# Nanobody design against a HEAT repeat protein

The target was a HEAT repeat domain-containing protein from Actinomycetes.

Target sequence: MGPRWLTRGRTRPGGRGREVAAVASSWGTTPRASIEAECARRGRAAVVEGCRELLRGGVVDADLVVALAGPSAARWLDPGREDRYWLRVWGARGLLWAWDDVAVPEVRAALSDESWRVREMCLKAVARNGVDDLLEDVLPLRDDAVPRVRSAASRAVAVLTAAQ

Starting nanobody, numbered sequentially: QVQLQESGGGLVQAGGSLRLSCAASGSSFSKLSLDWDRQAPGKQRELVATITKSGITAYADSVKGRFTISRDNAKNTVYLQMNSLKPEDTAVYYCNAIDTRRPFDELQYWGQGTQVTVSS

Structure prediction before any mutation:
């Protein structure tokens, strides 16, 4: 889920919106369905390569960012944002649903990302896709400083070790 | 403080076109991201198109290729060009502005909306 505080209809006194109680807009789809549709449009390999670029700290076209996180996510493509790590989170989200082993190097690096949200999303992608090559990299994250990362790491270890 | 006023709605035949405008007053328009949202009766409000302060655009899948968002900072106005309209585009269309200068405390402003009705 992208930064939900940005879409929750926060209104300043005197600068108010029309509907005080409900200003958040729905994306109108699930992340999975959106990503699968984008794979159908540009090809799975192109989606995977864009997600790899995002994980490396780069940027991609707005259509891909929208496919990963909804139309409001285009705002993170503006230069100079302090919270551009969300682009890396959404790169990992894309790999959750559009996996290819060519992305292993970028995911391995992102398991040490400064943002715990990136680490957590990468662990979810590893677990869902059974990425055995990363077991050694996942194991230490069971001692991560952030509880959600520890939980995601434990789930990934359980999946990877159960798969034999 | 930002105030927004939509215009350009109306009744149009399927396959037709409309251009919506949203005039802004108050704060510095060029520092705002602008969105068009829509809400059909009984449905949740959905984001249709966005244009960032740097001019990057993005669209909902349901309108890609048919709708175009643009902005004119000299006129403090954002536009939505709607082509190849379908009955399912019938909704109240809202303009909203987001001040993104403080990413953890972004402020959002809404217009009153303009009705678009697409008949078969």
């Amino acid at each position: 889920m992208g930064p939900r505080w940005l879409t929750r209809g926060r209104t300043r006194p005197g600068g108010r919106g029309r509907e005080v109680a409900a200003v958040a807009s729905s994306w109108g789809t699930t992340p999975r369905a959106s990503i699968e549709a984008e794979c159908a449009r540009r090809g799975r390999a192109a989606v995977v390569e864009g997600c790899r670029e995002l994980l490396r700290g780069g940027v991609v076209d707005a259509d891909l960012v929208v496919a990963l996180a909804g139309p409001s996510a285009a705002r993170w493509l503006d230069p100079g944002r302090e919270d551009r790590y969300w682009l890396r989170v959404w790169g990992a989200r894309g790999l959750l649903w559009a996996w290819d082993d060519v992305a292993v190097p970028e995911v391995r690096a992102a398991l040490s990302d400064e943002s715990w949200r990136v680490r957590e999303m990468c662990l979810k992608a590893v677990a869902r896709n059974g990425v055995d090559d990363l077991l050694e990299d996942v194991l230490p994250l069971r001692d991560d400083a952030v509880p959600r990362v520890r939980s995601a790491a434990s789930r990934a270890v359980a999946v990877l070790t159960a798969a034999q | 403080q930002v105030q927004l006023q939509e215009s350009g709605g109306g009744l149009v035949q399927a396959g037709g076109s409309l251009r919506l405008s949203c005039a802004a007053s108050g704060s510095s328009f060029s520092k705002l991201s602008l969105d068009w949202d829509r809400q059909a009766p009984g449905k949740q409000r959905e984001l249709v198109a966005t244009i960032t302060k740097s001019g990057i655009t993005a669209y909902a899948d349901s309108v890609k290729g048919r709708f175009t968002i643009s902005r004119d900072n000299a006129k403090n106005t954002v536009y939505l060009q709607m082509n190849s309209l379908k009955p399912e585009d019938t909704a109240v269309y809202y303009c909203n502005a987001i001040d993104t200068r403080r990413p953890f405390d972004e402020l959002q402003y809404w217009g009153q909306g303009t009705q678009v009705t697409v008949s078969s």

All structures and outcomes here were computed, and none was confirmed by experiment.

## I56L and F104V

This candidate was predicted to bind less tightly than its parent, the starting nanobody. In CDR2, leucine kept isoleucine's contact with target L77, while CDR3 position 104 had no steady partner before or after. The pose shifted, but the contacts did not explain the decline.

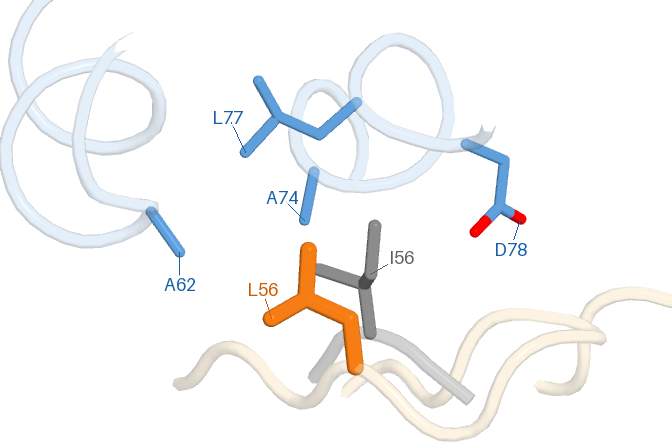
I56L near target A62, A74, L77 and D78, with the old side chain gray, the new orange and target residues blue. These views use one predicted model apiece and draw its polar contacts as dashes; the discussion ignores those that don't recur across predictions.

## T52Y and K53N

This pair was expected to fall far behind the parent. In CDR2, T52 had nestled against target A74, R75 and D78, hydrogen-bonding to D78, which K53 grazed. In a different pose, Y52 met target R148 and N53 had no steady partner. Tyrosine may have been too large for the original site.

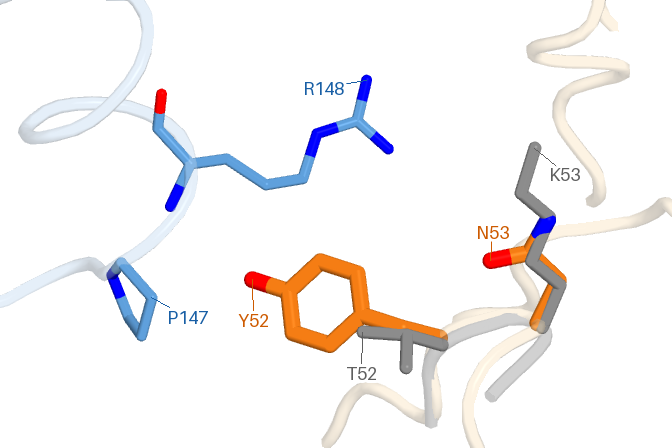
T52Y and K53N near target P147 and R148, with the old binder overlaid on the new pose.

## D35G and E106R

With these mutations, predicted binding declined sharply, and no reliable pose emerged. CDR1's D35 had lightly touched target R75, and CDR3's E106 had formed a salt bridge with target R81. Removing acids and adding a positive charge probably suited this arginine-rich surface poorly.

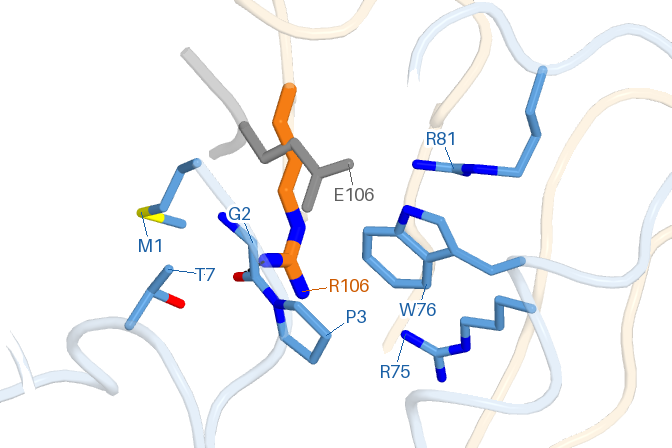
E106R with target M1, G2, P3, T7, R75, W76 and R81.

## I56V and L107A

Modelled binding was impaired. Valine still reached target L77, but in CDR3, alanine lost leucine's contact with target R12, and the pose shifted. Either shortened side chain could have been responsible.

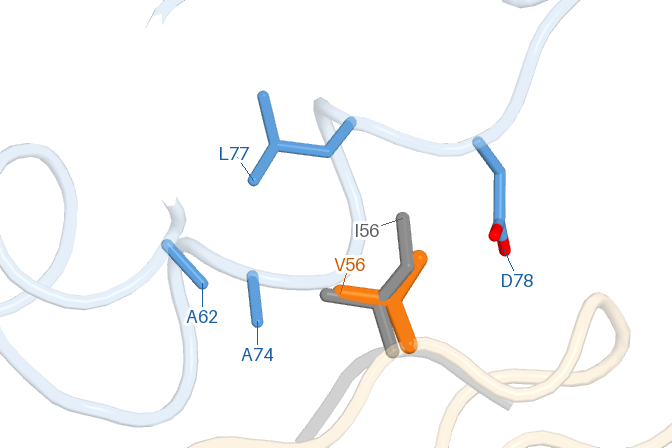
I56V with target A62, A74, L77 and D78.

## S33L and L107A

These mutations were predicted to strongly disfavor complex formation. CDR1's S33 had rested against target R75 and L107 against target R12, but the candidate had no dependable pose. Leucine may have crowded R75, although its effect was not isolated.

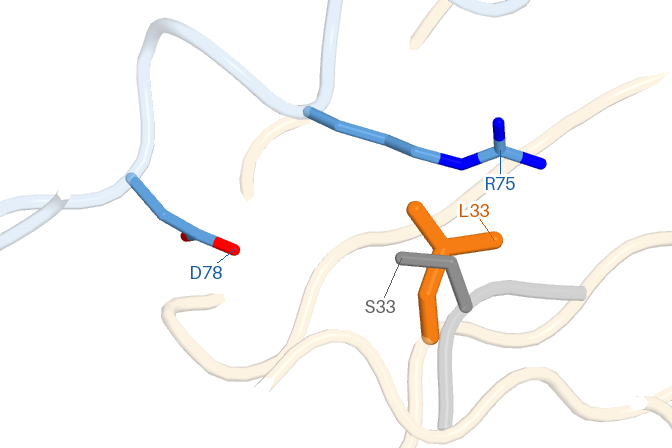
S33L with target R75 and D78.

## S54A and Y59F

The modelled interface was more stable, and this candidate became the parent. Both CDR2 mutations removed a hydroxyl: A54 lay against target D78 where serine had hydrogen-bonded, and F59 brushed target V66 and P71 as tyrosine had. Elsewhere, binder D35 and D37 gained salt bridges to target R4, and binder Q3 met target R16. Neither mutation could be credited alone.

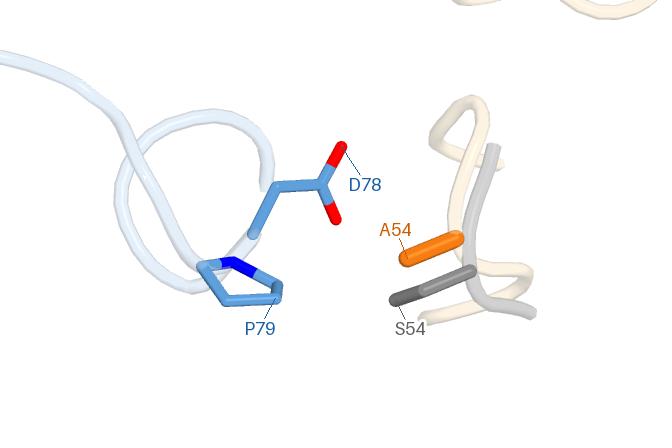
S54A with target D78 and P79.

## T50M and L107D

This candidate was predicted to bind far less tightly than the new parent. CDR2's T50 had skimmed target P71 and A74, whereas methionine pressed against S72, A74 and R75. Binder D107 lost leucine's contact with target R12, and the shifted pose gave up the R4 and R16 contacts. Methionine's bulk may have displaced the binder.

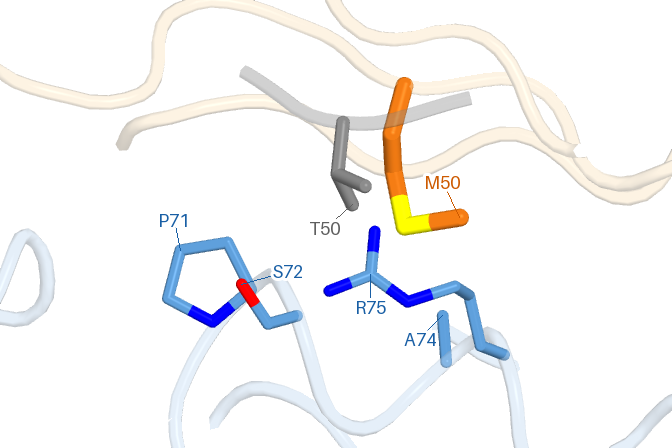
T50M with target P71, S72, A74 and R75.

## T52N and L107F

The pair was expected to trail the parent by a wide margin. No trustworthy pose replaced the one that held T52 against target A74, R75 and D78, and L107 against target R12. Asparagine can hydrogen-bond, but its shape may have fitted poorly; the bulkier phenylalanine could also have contributed.

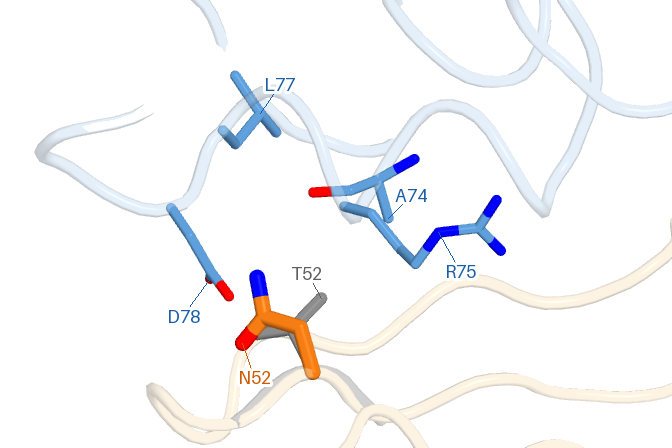
T52N overlaid on the earlier pose, with target A74, R75, L77 and D78.

## L32Y and F104G

Predicted binding improved, and both mutations were carried forward. CDR1 position 32 had no steady partner either way, and glycine gave up the contact F104 had made with target D83 in the parent. The pose shifted, losing the target R4 and R16 contacts. These losses did not explain the gain, though glycine may have let CDR3 settle differently.

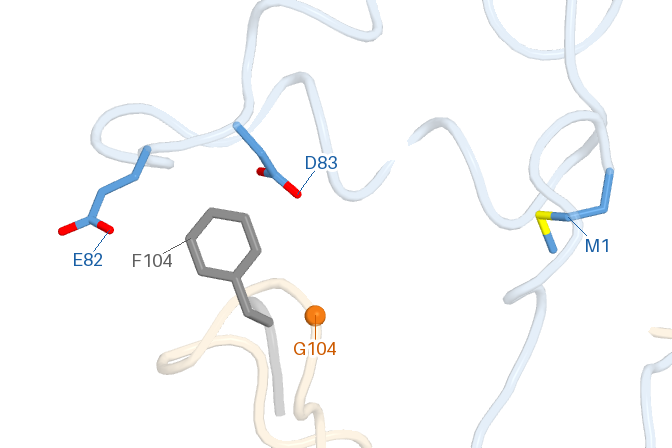
F104G with target M1, E82 and D83.

## T52S and Q108H

Computed binding was badly impaired. S52 kept the hydrogen bond to target D78 and contact with R75 but lost A74. CDR3's Q108 had grazed target T7, R8, G9 and T11; histidine instead hydrogen-bonded to G17 and E19. Neighboring binder residues gained contacts, but framework D37, Q44 and R45 let go of target S25 and S26, apparently a poor trade.

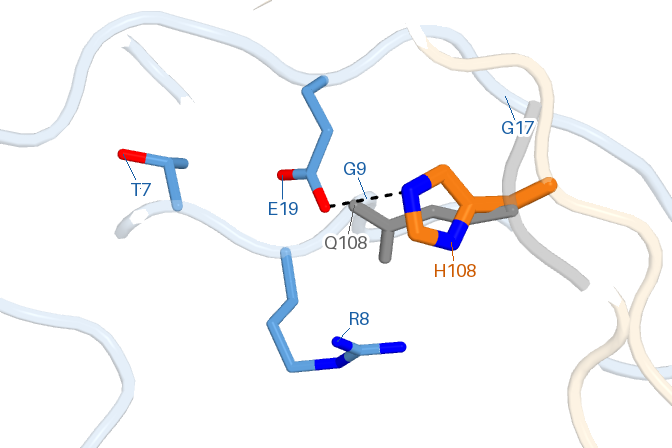
Q108H with target T7, R8, G9, G17 and E19.

## T52Y and I56A

This combination was predicted to weigh heavily against complex formation, and its pose was uncertain. Tyrosine again replaced the compact threonine beside target A74, R75 and D78, while alanine removed most of the side chain that had met target L77. Crowding and lost hydrophobic contact were both plausible causes.

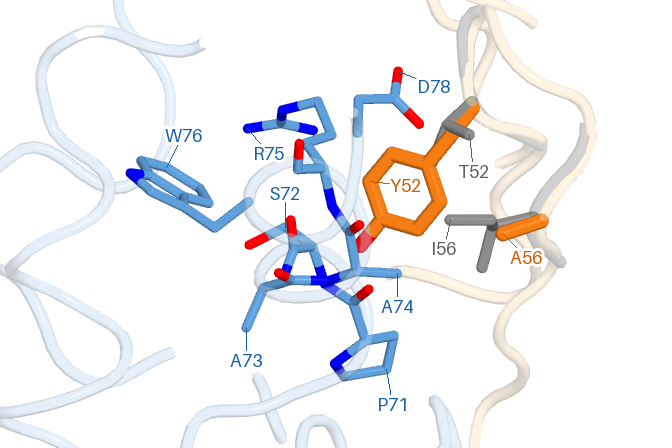
T52Y and I56A overlaid on the earlier pose, with target P71, S72, A73, A74, R75, W76 and D78.

## T52S and F59Y

The predicted interface was much less stable. S52 retained only the hydrogen bond to target D78, and the restored Y59 no longer brushed target V66 and P71. As the pose shifted, CDR3 reached target W76 but brought binder R102 near target R117, a potentially repulsive pairing. Contacts with target S26, S72 and D83 were lost.

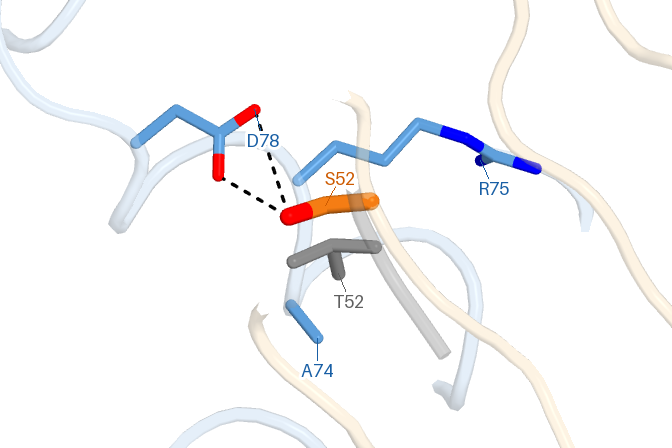
T52S with target A74, R75 and D78.

## T52S and I98V

This candidate was expected to bind less tightly than the parent. S52 held target R75 and D78 but not A74, and CDR3's V98 sat more firmly against R75 than isoleucine had. The framework again left target S25 and S26, which may have outweighed that gain.

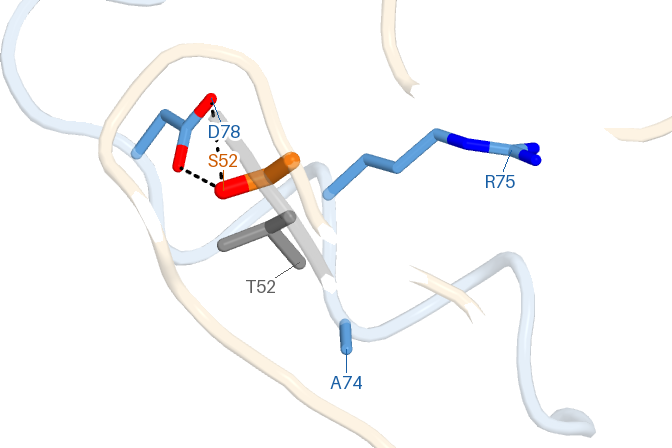
T52S with target A74, R75 and D78.

## D35E and I56L

The prediction put this pair behind the parent. E35 preserved the salt bridge that D35 now made with target R75, and L56 still met target L77. The pose shifted, however, and binder Q44 lost its packing against target S26, suggesting that side-chain geometry mattered as well as chemistry.

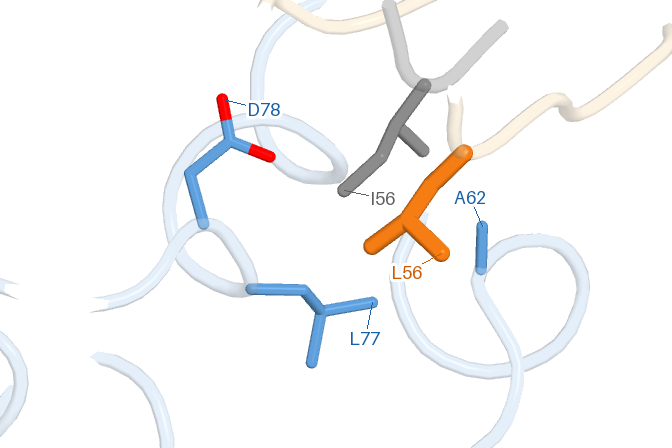
I56L with target A62, L77 and D78.

## S33E and E106D

Modelled binding dropped steeply. E33 added a salt bridge to serine's contact with target R75, and the shorter D106 switched from target R81 to R75. Binder D35 and D37 regained target R4, while binder P103 left target D83. The new ion pairs apparently failed to make up for CDR3's lost contacts.

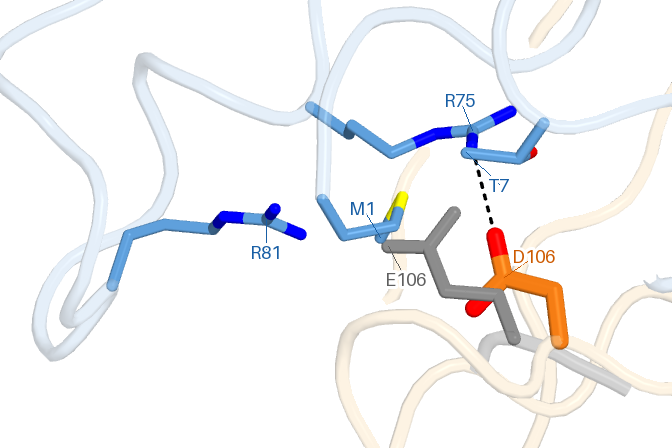
E106D with target M1, T7, R75 and R81.

## T52S and L107K

Predicted binding was about unchanged, and the parent was retained. S52 kept target R75 and D78, while K107 lost leucine's faint contact with target R8. Binder A58 gained target P71, as binder S33 and D35 left R75 and Q44 lost its packing against S26. Serine was thus tolerable here, though lysine may have offset a cost.

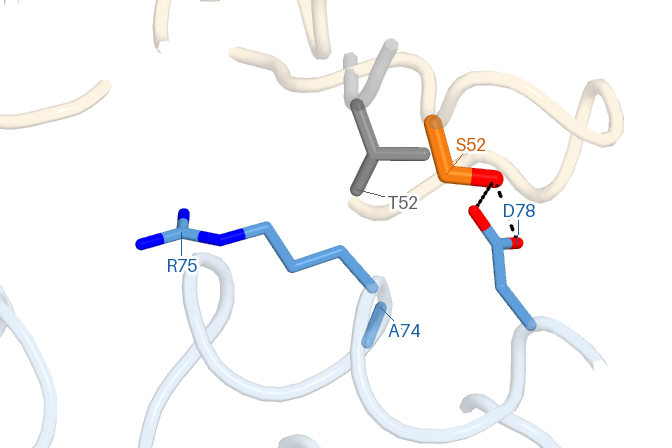
T52S with target A74, R75 and D78.

## T52K and R102Q

These mutations were computed to strongly disfavor the complex. In a different pose, K52 had none of threonine's contacts, and CDR3 position 102, previously without a steady partner, met target W97. Despite a charge complementary to target D78, lysine was probably too long for the site.

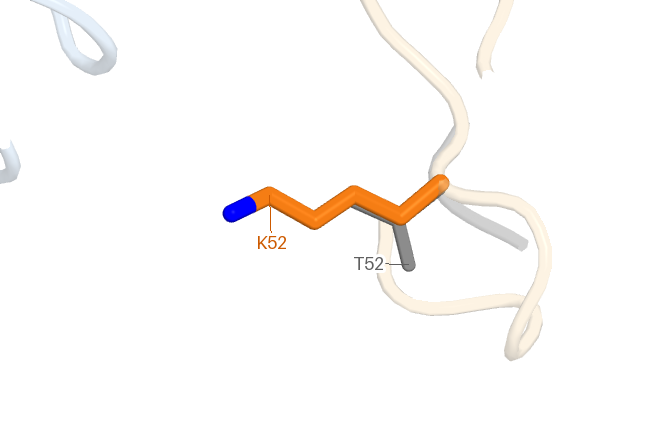
T52K, with the old binder overlaid on the new pose and no target residue close enough to draw.

## T52S and I98M

The modelled interface was far less stable. S52 again kept target R75 and D78 without A74, and M98 leaned on R75, which isoleucine had only grazed. The pose shifted and framework L47 lost target S72, so methionine may have pushed the binder out of register.

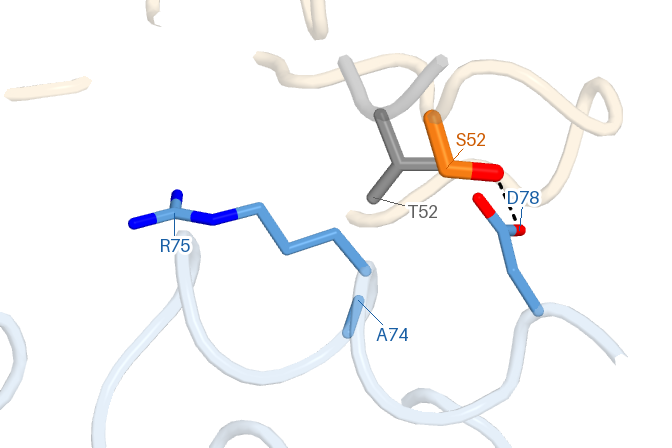
T52S with target A74, R75 and D78.

## The resulting design

The best design carried L32Y, S54A, Y59F and F104G. It was predicted to bind far better than the starting nanobody, with moderate confidence in its interface.

Final sequence: QVQLQESGGGLVQAGGSLRLSCAASGSSFSKYSLDWDRQAPGKQRELVATITKAGITAFADSVKGRFTISRDNAKNTVYLQMNSLKPEDTAVYYCNAIDTRRPGDELQYWGQGTQVTVSS

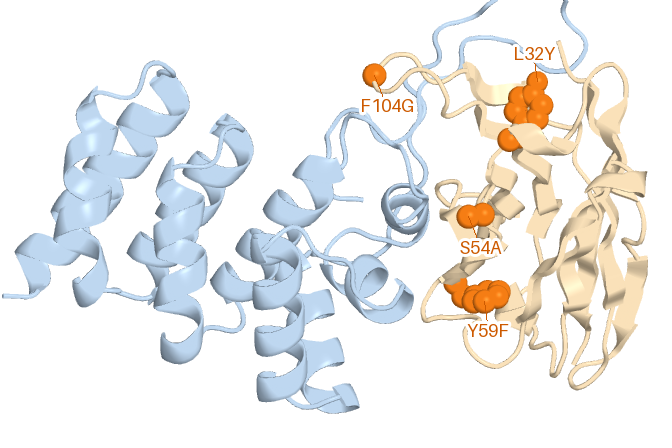
The final complex, with the target pale blue, the binder pale orange and mutated side chains as orange spheres.

## What the predictions favor

The predictions favored a compact CDR2 against the target's A74–L77 helical segment and adjoining D78. Binder position 52 suited a small hydroxyl-bearing side chain, preferably threonine. Serine at best broke even, and every candidate with tyrosine, asparagine or lysine there fared far worse, though always alongside another mutation. Isoleucine remained the preferred partner for target L77 at position 56. With A54 and F59 in place, the binder backbone at 53 and 54 hydrogen-bonded to target D78.

Acidic binder residues complemented the target's arginines: D35 with R75, D61 with R41, D105 with R10 and E106 with R81. Binder K64 paired with target D63, despite lying near R41. The framework also carried the interface, with D37, Q44 and R45 hydrogen-bonding to the target's S25–S26 loop and hydrophobic L47 covering target P71 and S72. In CDR3, P103 rested against target D83, and G104 was favored together with Y32, although neither contacted the target steadily.

The predictions argued against larger side chains at binder positions 33, 50, 52 and 98 around target R75, against reversing the charge at 106, and against gaining new contacts at the expense of the framework's hold.